Fitting a nanobody to a helical face of ribonuclease VapC

The site on the bacterial ribonuclease VapC posed a problem of mixed chemistry. Leucines, alanines and a phenylalanine lay among lysines and acidic side chains, so a binder had to cover greasy surface without stranding the charges and backbone groups beside it. All structures and outcomes described here were computed, and none was tested by experiment.

The target sequence: MNVVDTSGWLAYFAGEPNAKHFAPALQTPQELVVPTVTLYEVFKVVLRESSESAALQAVAAMQKGTVVDLSPKLALAASKLSLQHALPMADAIILATAQAFEATLWTQDAHFKGLDGVKYVVKK

The starting nanobody: QVQLQESGGGLVQAGGSLRLSCAGSGRLSDMDGLAWFRQAPGKEREFVSSINSLYDLIVYRDSVKGRFTIARDNAANAVYLQMNSLKPEDTAVYYCAARDLLENKRYWGQGTQVTVSS

Backbone model:
């Protein structure tokens, strides 16, 4: 199972240098878990930087994976991860979701560097 | 604290079936996730299947989907992996795992060998 954070999705959609690192996980939607907070972040960025039409296309592609909401227990787990690892709220929710599904978290966000279950690549 | 013990491994011909069992010393119904992983010689341990109790979802690695079925039995305090249409590439040590999200703990079993011959 795989989770890709907002940074990985945006790199993939924009064709950034690291897009090929994220592509295997994103092209296997049967093994992909998508936290709803990642939908929020990707939609917001694409809406700001492009158009609503492009943002809707981006989240439609994301929804080919298994979309999961923030549950009460997952929210509590994310709060503990946020304090333990000094993670912003969205990052902590994404990490907690990956842990709940025994998923590998793919990212280029340095907040995740060195954390268990994370495959981090330096943004170029 | 949870202790896990796998059983049901063995040697089977390609196309055959096996049923793995995992017994817990603590209540597995209290765990947020129950999973099977496997590790072939010289490879990293890989995800096979899980039951996610937060969302009542069952997930499978794509290569086993339609062939393997994960199930739990709360009365027996056990989780099972039914493996059908076995292939030589399914040969591995299979591990049971349980996740406690709030304690940030994952418990592992000791593993059971599955060998699929042609």
């Amino acid at each position: 199972m795989n989770v890709v954070d907002t940074s990985g999705w945006l790199a993939y959609f924009a064709g950034e240098p690291n897009a090929k690192h994220f592509a295997p996980a994103l092209q296997t939607p049967q093994e992909l878990v998508v936290p709803t907070v990642t939908l929020y972040e990707v939609f917001k960025v694409v809406l700001r930087e492009s158009s609503e039409s492009a943002a809707l296309q981006a989240v439609a592609a994301m929804q080919k994976g298994t979309v999961v909401d923030l549950s009460p227990k997952l929210a509590l787990a994310a709060s503990k991860l946020s304090l333990q690892h000094a993670l912003p709220m969205a990052d902590a929710i994404i990490l907690a979701t990956a842990q709940a599904f025994e998923a590998t978290l793919w990212t280029q966000d340095a907040h995740f560097k060195g954390l268990d279950g994370v495959k981090y690549v330096v943004k170029k | 604290q949870v202790q896990l013990q796998e059983s049901g491994g063995g040697l089977v011909q390609a196309g055959g079936s096996l049923r793995l069992s995992c017994a817990g010393s603590g209540r597995l119904s209290d765990m947020d996730g129950l999973a099977w992983f496997r590790q072939a010689p010289g490879k990293e341990r890989e995800f096979v299947s899980s039951i996610n109790s937060l969302y009542d979802l069952i997930v499978y690695r794509d290569s086993v989907k339609g062939r393997f079925t994960i199930a739990r039995d709360n009365a027996a305090n056990a989780v099972y992996l039914q493996m059908n249409s076995l292939k030589p590439e399914d040969t591995a040590v299979y591990y049971c795992a349980a996740r406690d999200l709030l304690e940030n703990k994952r418990y592992w079993g000791q593993g059971t060998q599955v060998t699929v011959s042609s």

Numbering ran sequentially along each chain, without an antibody scheme. At the start, the binder's CDR1 paired D32 with target K73. In CDR2, N52 and Y55 hydrogen-bonded to the backbone of target A100 and D69, respectively. In CDR3, L101 and L102 lay against the helices, while R99 and R106 formed salt bridges with target E102. Every substitution was made in the binder, on the running best, initially this design.

G33V improved predicted binding. The CDR1 glycine had made no steady contact, whereas valine rested on target A100, probably filling a small gap. Elsewhere, binder N104 gained a hydrogen bond to target Q84, and binder N52 lost contact with target F101. This variant became the running best.

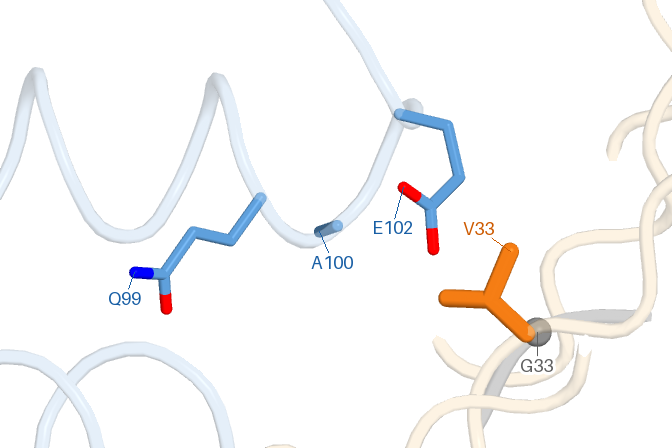
G33V near target Q99, A100 and E102, with the old side chain gray, the new one orange and target residues blue. Only one of the repeated predictions is pictured each time, with dashes for its possible hydrogen bonds; a bond that most other predictions lack is treated as absent in the text.

N52H+L102I seemed to disfavor complex formation strongly, leaving no reliable docking. N52 had bonded to the backbone of target A100, and CDR3's L102 had lain against target K73, L76 and A77. Either the bulky ring or the branch near the backbone could have spoiled the fit.

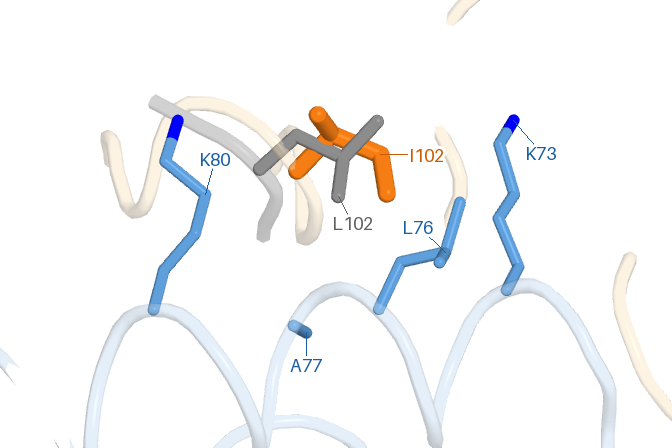
L102I beside target K73, L76, A77 and K80.

The predicted affinity of L54V+E103L exceeded that of the running best. In CDR2, L54 had packed against target K73 and L74, while valine only brushed S71 and K73, and binder Y55 now reached target L74. In CDR3, E103 had grazed target K80, and leucine found no steady partner. The smaller valine may have let the tyrosine settle, but neither substitution was isolated. Both were carried forward.

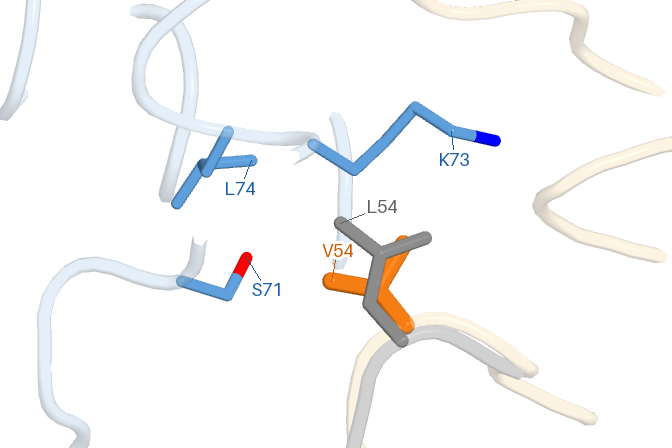
L54V beside target S71, K73 and L74.

N52W+Y55I+R99Y was modelled as a far weaker binder, with no dependable placement. It removed the side chains that had bonded to the target backbone at A100, D69 and Q99, along with R99's salt bridge to target E102. The blame could not be apportioned.

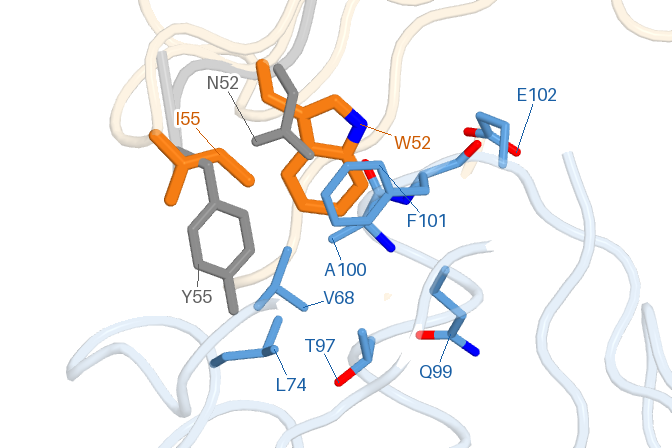
Y55I and N52W, laid onto the earlier pose, near target V68, L74, A100 and F101.

N52E was strongly affinity-reducing in the prediction, and the complex became uncertain. Asparagine can donate a hydrogen bond to a backbone carbonyl, its likely role at target A100. Glutamate ordinarily cannot, and it probably forced extra length and a negative charge into a close-fitting spot.

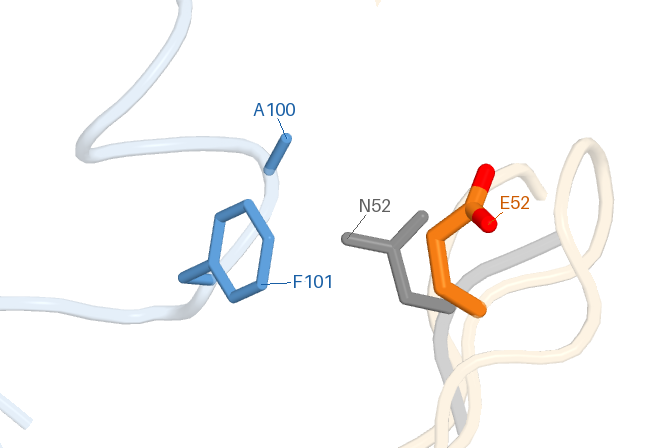
N52E, laid onto the earlier pose, beside target A100 and F101.

Y55V+N104I greatly weakened computed binding. The tyrosine had spanned target V68, S71, L74 and F101 and bonded to the D69 backbone; valine touched only F101. In CDR3, isoleucine traded the hydrogen bond to target Q84 for packing on K80 and L81. The lost ring seemed the likelier cause.

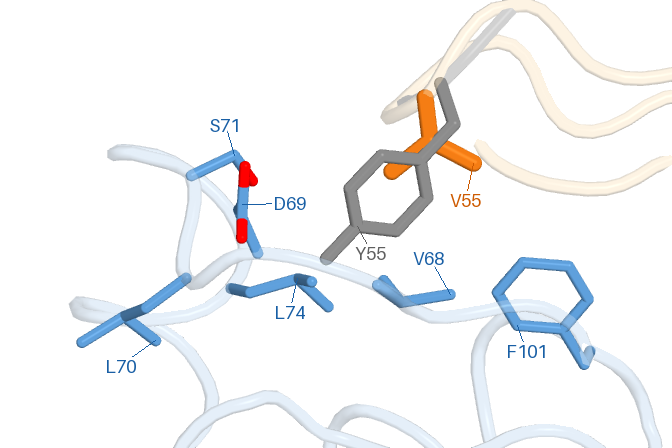
Y55V among target V68, D69, S71, L74 and F101.

The expected affinity of M31L roughly equalled that of the running best. Neither side chain at this CDR1 position engaged the target steadily, so the swap had little to act on. Methionine stayed.

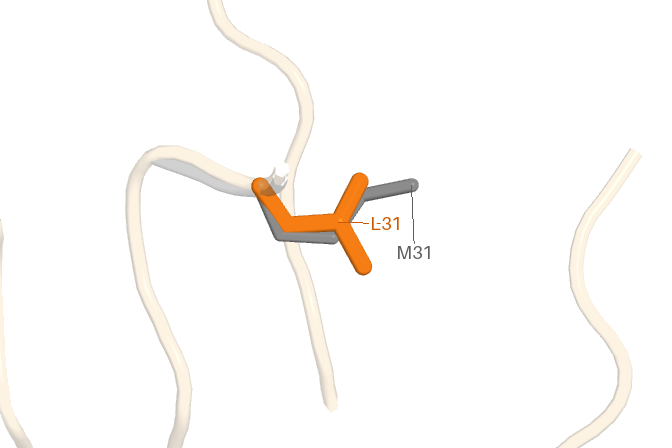
M31L, with no target residue close enough to be drawn.

Predicted binding under Y55Q was badly impaired. Of the tyrosine's partners, glutamine retained only target V68. The binder's N52 also lost its backbone hydrogen bond, and R106 its salt bridge to target D116. A flexible amide apparently could not replace a broad ring on this hydrophobic patch.

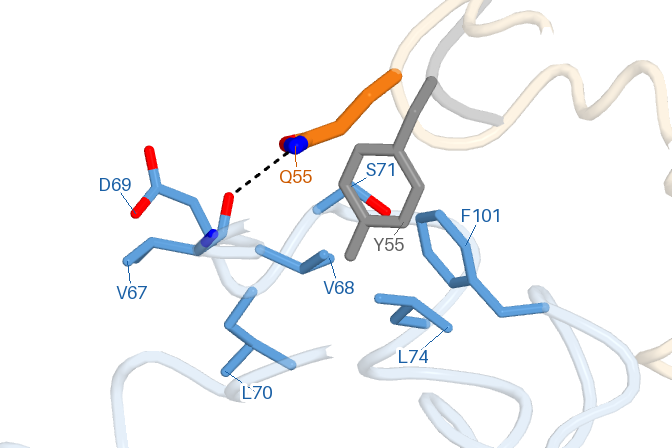
Y55Q among target V68, D69, L74 and F101.

S53T seemed to leave complex formation about the same, and was not retained. Neither residue at this CDR2 position held a steady contact. Binder V54 gained packing on target L74 while N52 lost its bond to target A100, suggesting that this bond alone did not explain the sensitivity of position 52.

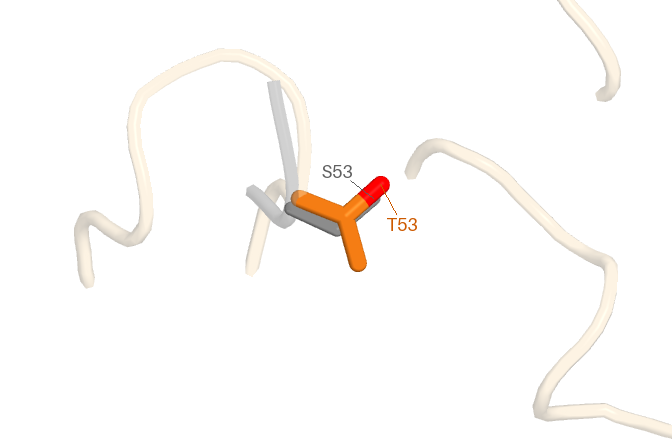
S53T, with no target residue near enough to show.

Y55R came out of the modelling as a much weaker binder, without a credible arrangement on the target. Arginine offered length and hydrogen-bond donors, but its charge was presumably ill suited to target V68, L74 and F101, even with acidic D69 nearby.

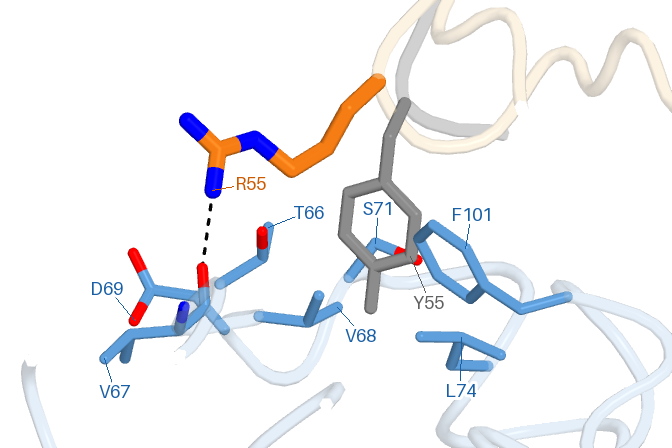
Y55R near target V68, D69, L74 and F101.

N52S+Y55F+R99K was predicted to reduce affinity sharply, and no trustworthy complex emerged. Each substitution looked mild, but together they shortened the side chain facing target A100, deleted the hydroxyl that had bonded to target D69, and replaced the guanidinium paired with target E102.

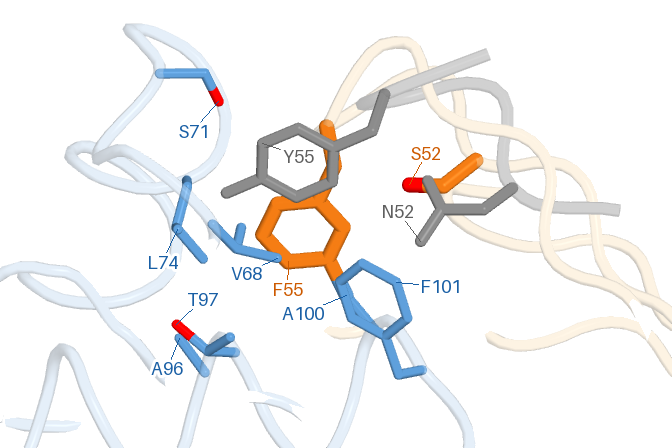
Y55F and N52S near target V68, L74, A100 and F101.

D32Y+R99K severely weakened modelled binding, with the docking left unresolved. Tyrosine could not reproduce the aspartate's salt bridge to target K73. Lysine kept the positive charge but perhaps lacked the geometry to engage both target E102 and the Q99 backbone. Either loss might have sufficed.

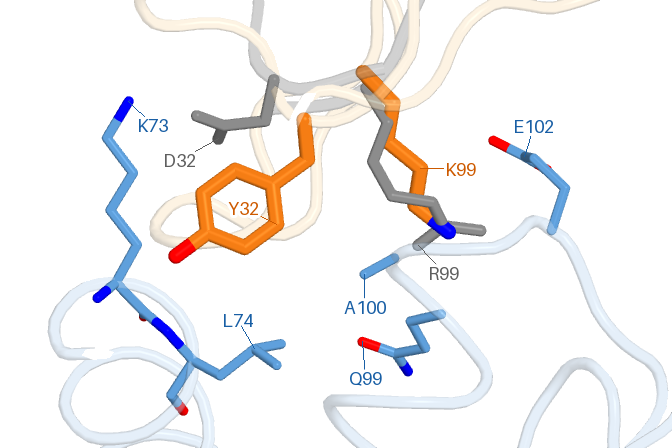
D32Y and R99K near target K73, Q99, A100 and E102.

The computed affinity of Y55N+L101N trailed far behind that of the running best, and its position on the target was unsettled. Small polar amides replaced both the ring and the leucine that had covered target Q99 and A100, probably sacrificing too much nonpolar contact.

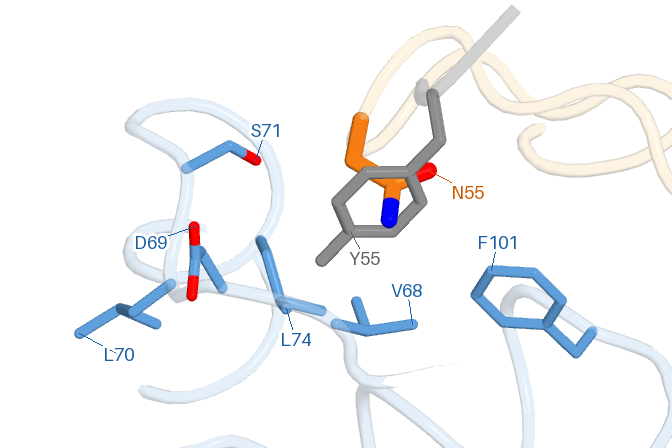
Y55N among target V68, D69, L74 and F101.

Binding under Y55F+R106K was predicted to be greatly impaired. Phenylalanine still packed on target V68, L74 and F101, but lost S71 and the hydrogen bond to D69. Lysine kept the salt bridge to target E102 but not to D116. With most packing preserved, the polar losses seemed important, though their shares were unknown.

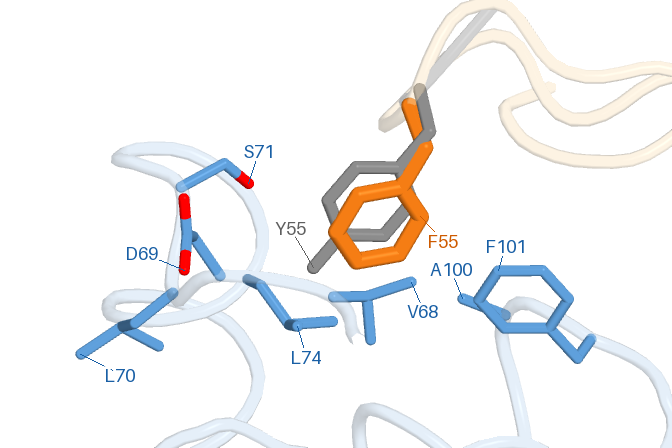
Y55F among target V68, D69, S71, L74 and F101.

V33M appeared to disfavor the complex strongly. Methionine packed on target E102 instead of A100. Binder F47 lost contact with target E102, Y55 with target L74, and N104 with target Q84. Given the earlier gain over glycine, this space seemed to suit a compact side chain, with a longer one disturbing its neighbors.

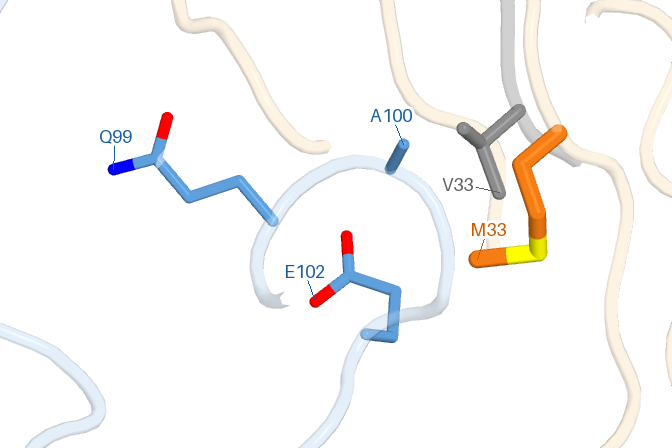
V33M beside target Q99, A100 and E102.

N52D+Y55W was modelled as a far poorer binder, with no convincing orientation. Aspartate kept asparagine's size but exchanged its donor for a negative charge near target A100. Tryptophan enlarged the ring and lacked the hydroxyl for target D69. Their effects could not be separated.

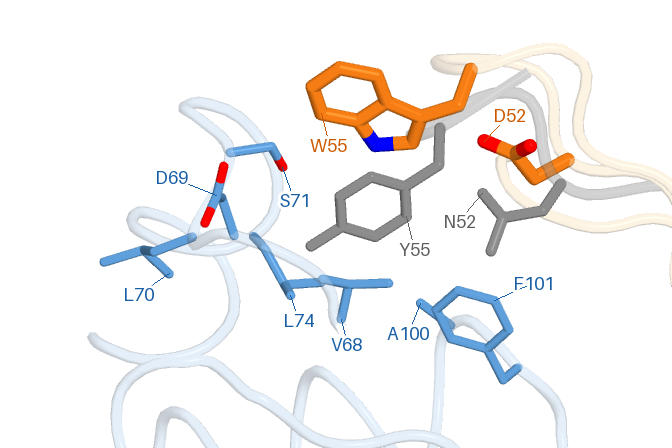
Y55W and N52D, laid onto the earlier pose, near target V68, D69, A100 and F101.

S53T+L57K+N104L was affinity-enhancing in the prediction. Threonine again made no steady contact, and lysine in CDR2 packed on target F101 as leucine had, presumably through its aliphatic stem. L104 gave up the bond to target Q84 and packed on K80 and L81, while binder D32 and V33 added packing on target K73 and E102, respectively. The new leucine was a plausible contributor but was not isolated, and isoleucine had made the same contacts in the much weaker Y55V+N104I. All three were carried forward.

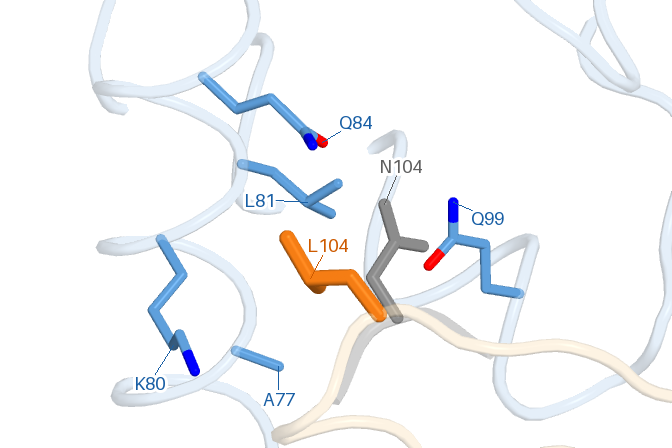
N104L beside target K80, L81 and Q84.

D32Y+Y55R greatly weakened predicted binding and gave no reliable complex. It removed the salt bridge to target K73 and the ring over target V68, L74 and F101. Y55R alone had been as damaging earlier, so little could be learned about position 32.

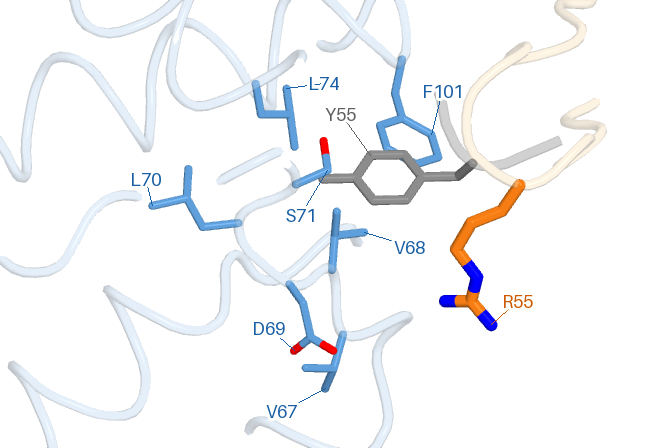
Y55R beside target V68, D69, L74 and F101.

The best design overall carried G33V+S53T+L54V+L57K+E103L+N104L. It was predicted to bind far better than the start, with a confidently modelled interface.

Its sequence: QVQLQESGGGLVQAGGSLRLSCAGSGRLSDMDVLAWFRQAPGKEREFVSSINTVYDKIVYRDSVKGRFTIARDNAANAVYLQMNSLKPEDTAVYYCAARDLLLLKRYWGQGTQVTVSS

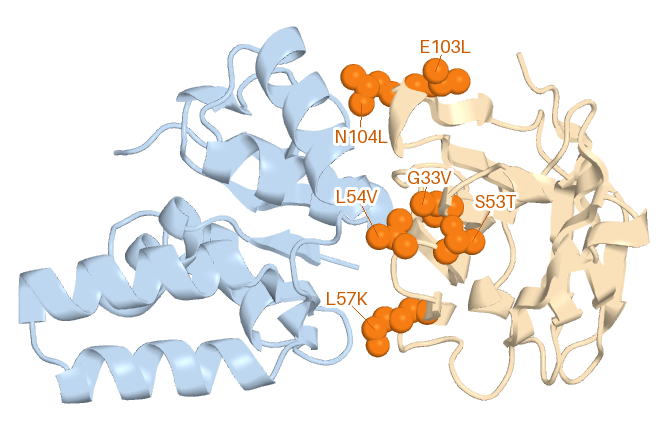
The whole final complex, with the target pale blue, the binder pale orange and side chains that differ from the start as orange spheres.

The predictions favored a binder that covered hydrophobic surface while satisfying the polar groups at its edge. The clearest preferences were tyrosine at 55, spanning target V68, L74 and F101 and bonding to the D69 backbone; asparagine at 52, facing the A100 backbone; and compact valine at 33. Less certainly, because they changed only alongside other positions, the predictions favored leucines at 101, 102 and 104 against the helices, aspartate at 32 for target K73, and arginines at 99 and 106 for target E102, the latter also reaching D116. Binder positions 31 and 53 tolerated conservative swaps. The changes to avoid were replacing the tyrosine, putting an acid at 52, and lengthening the side chain at 33.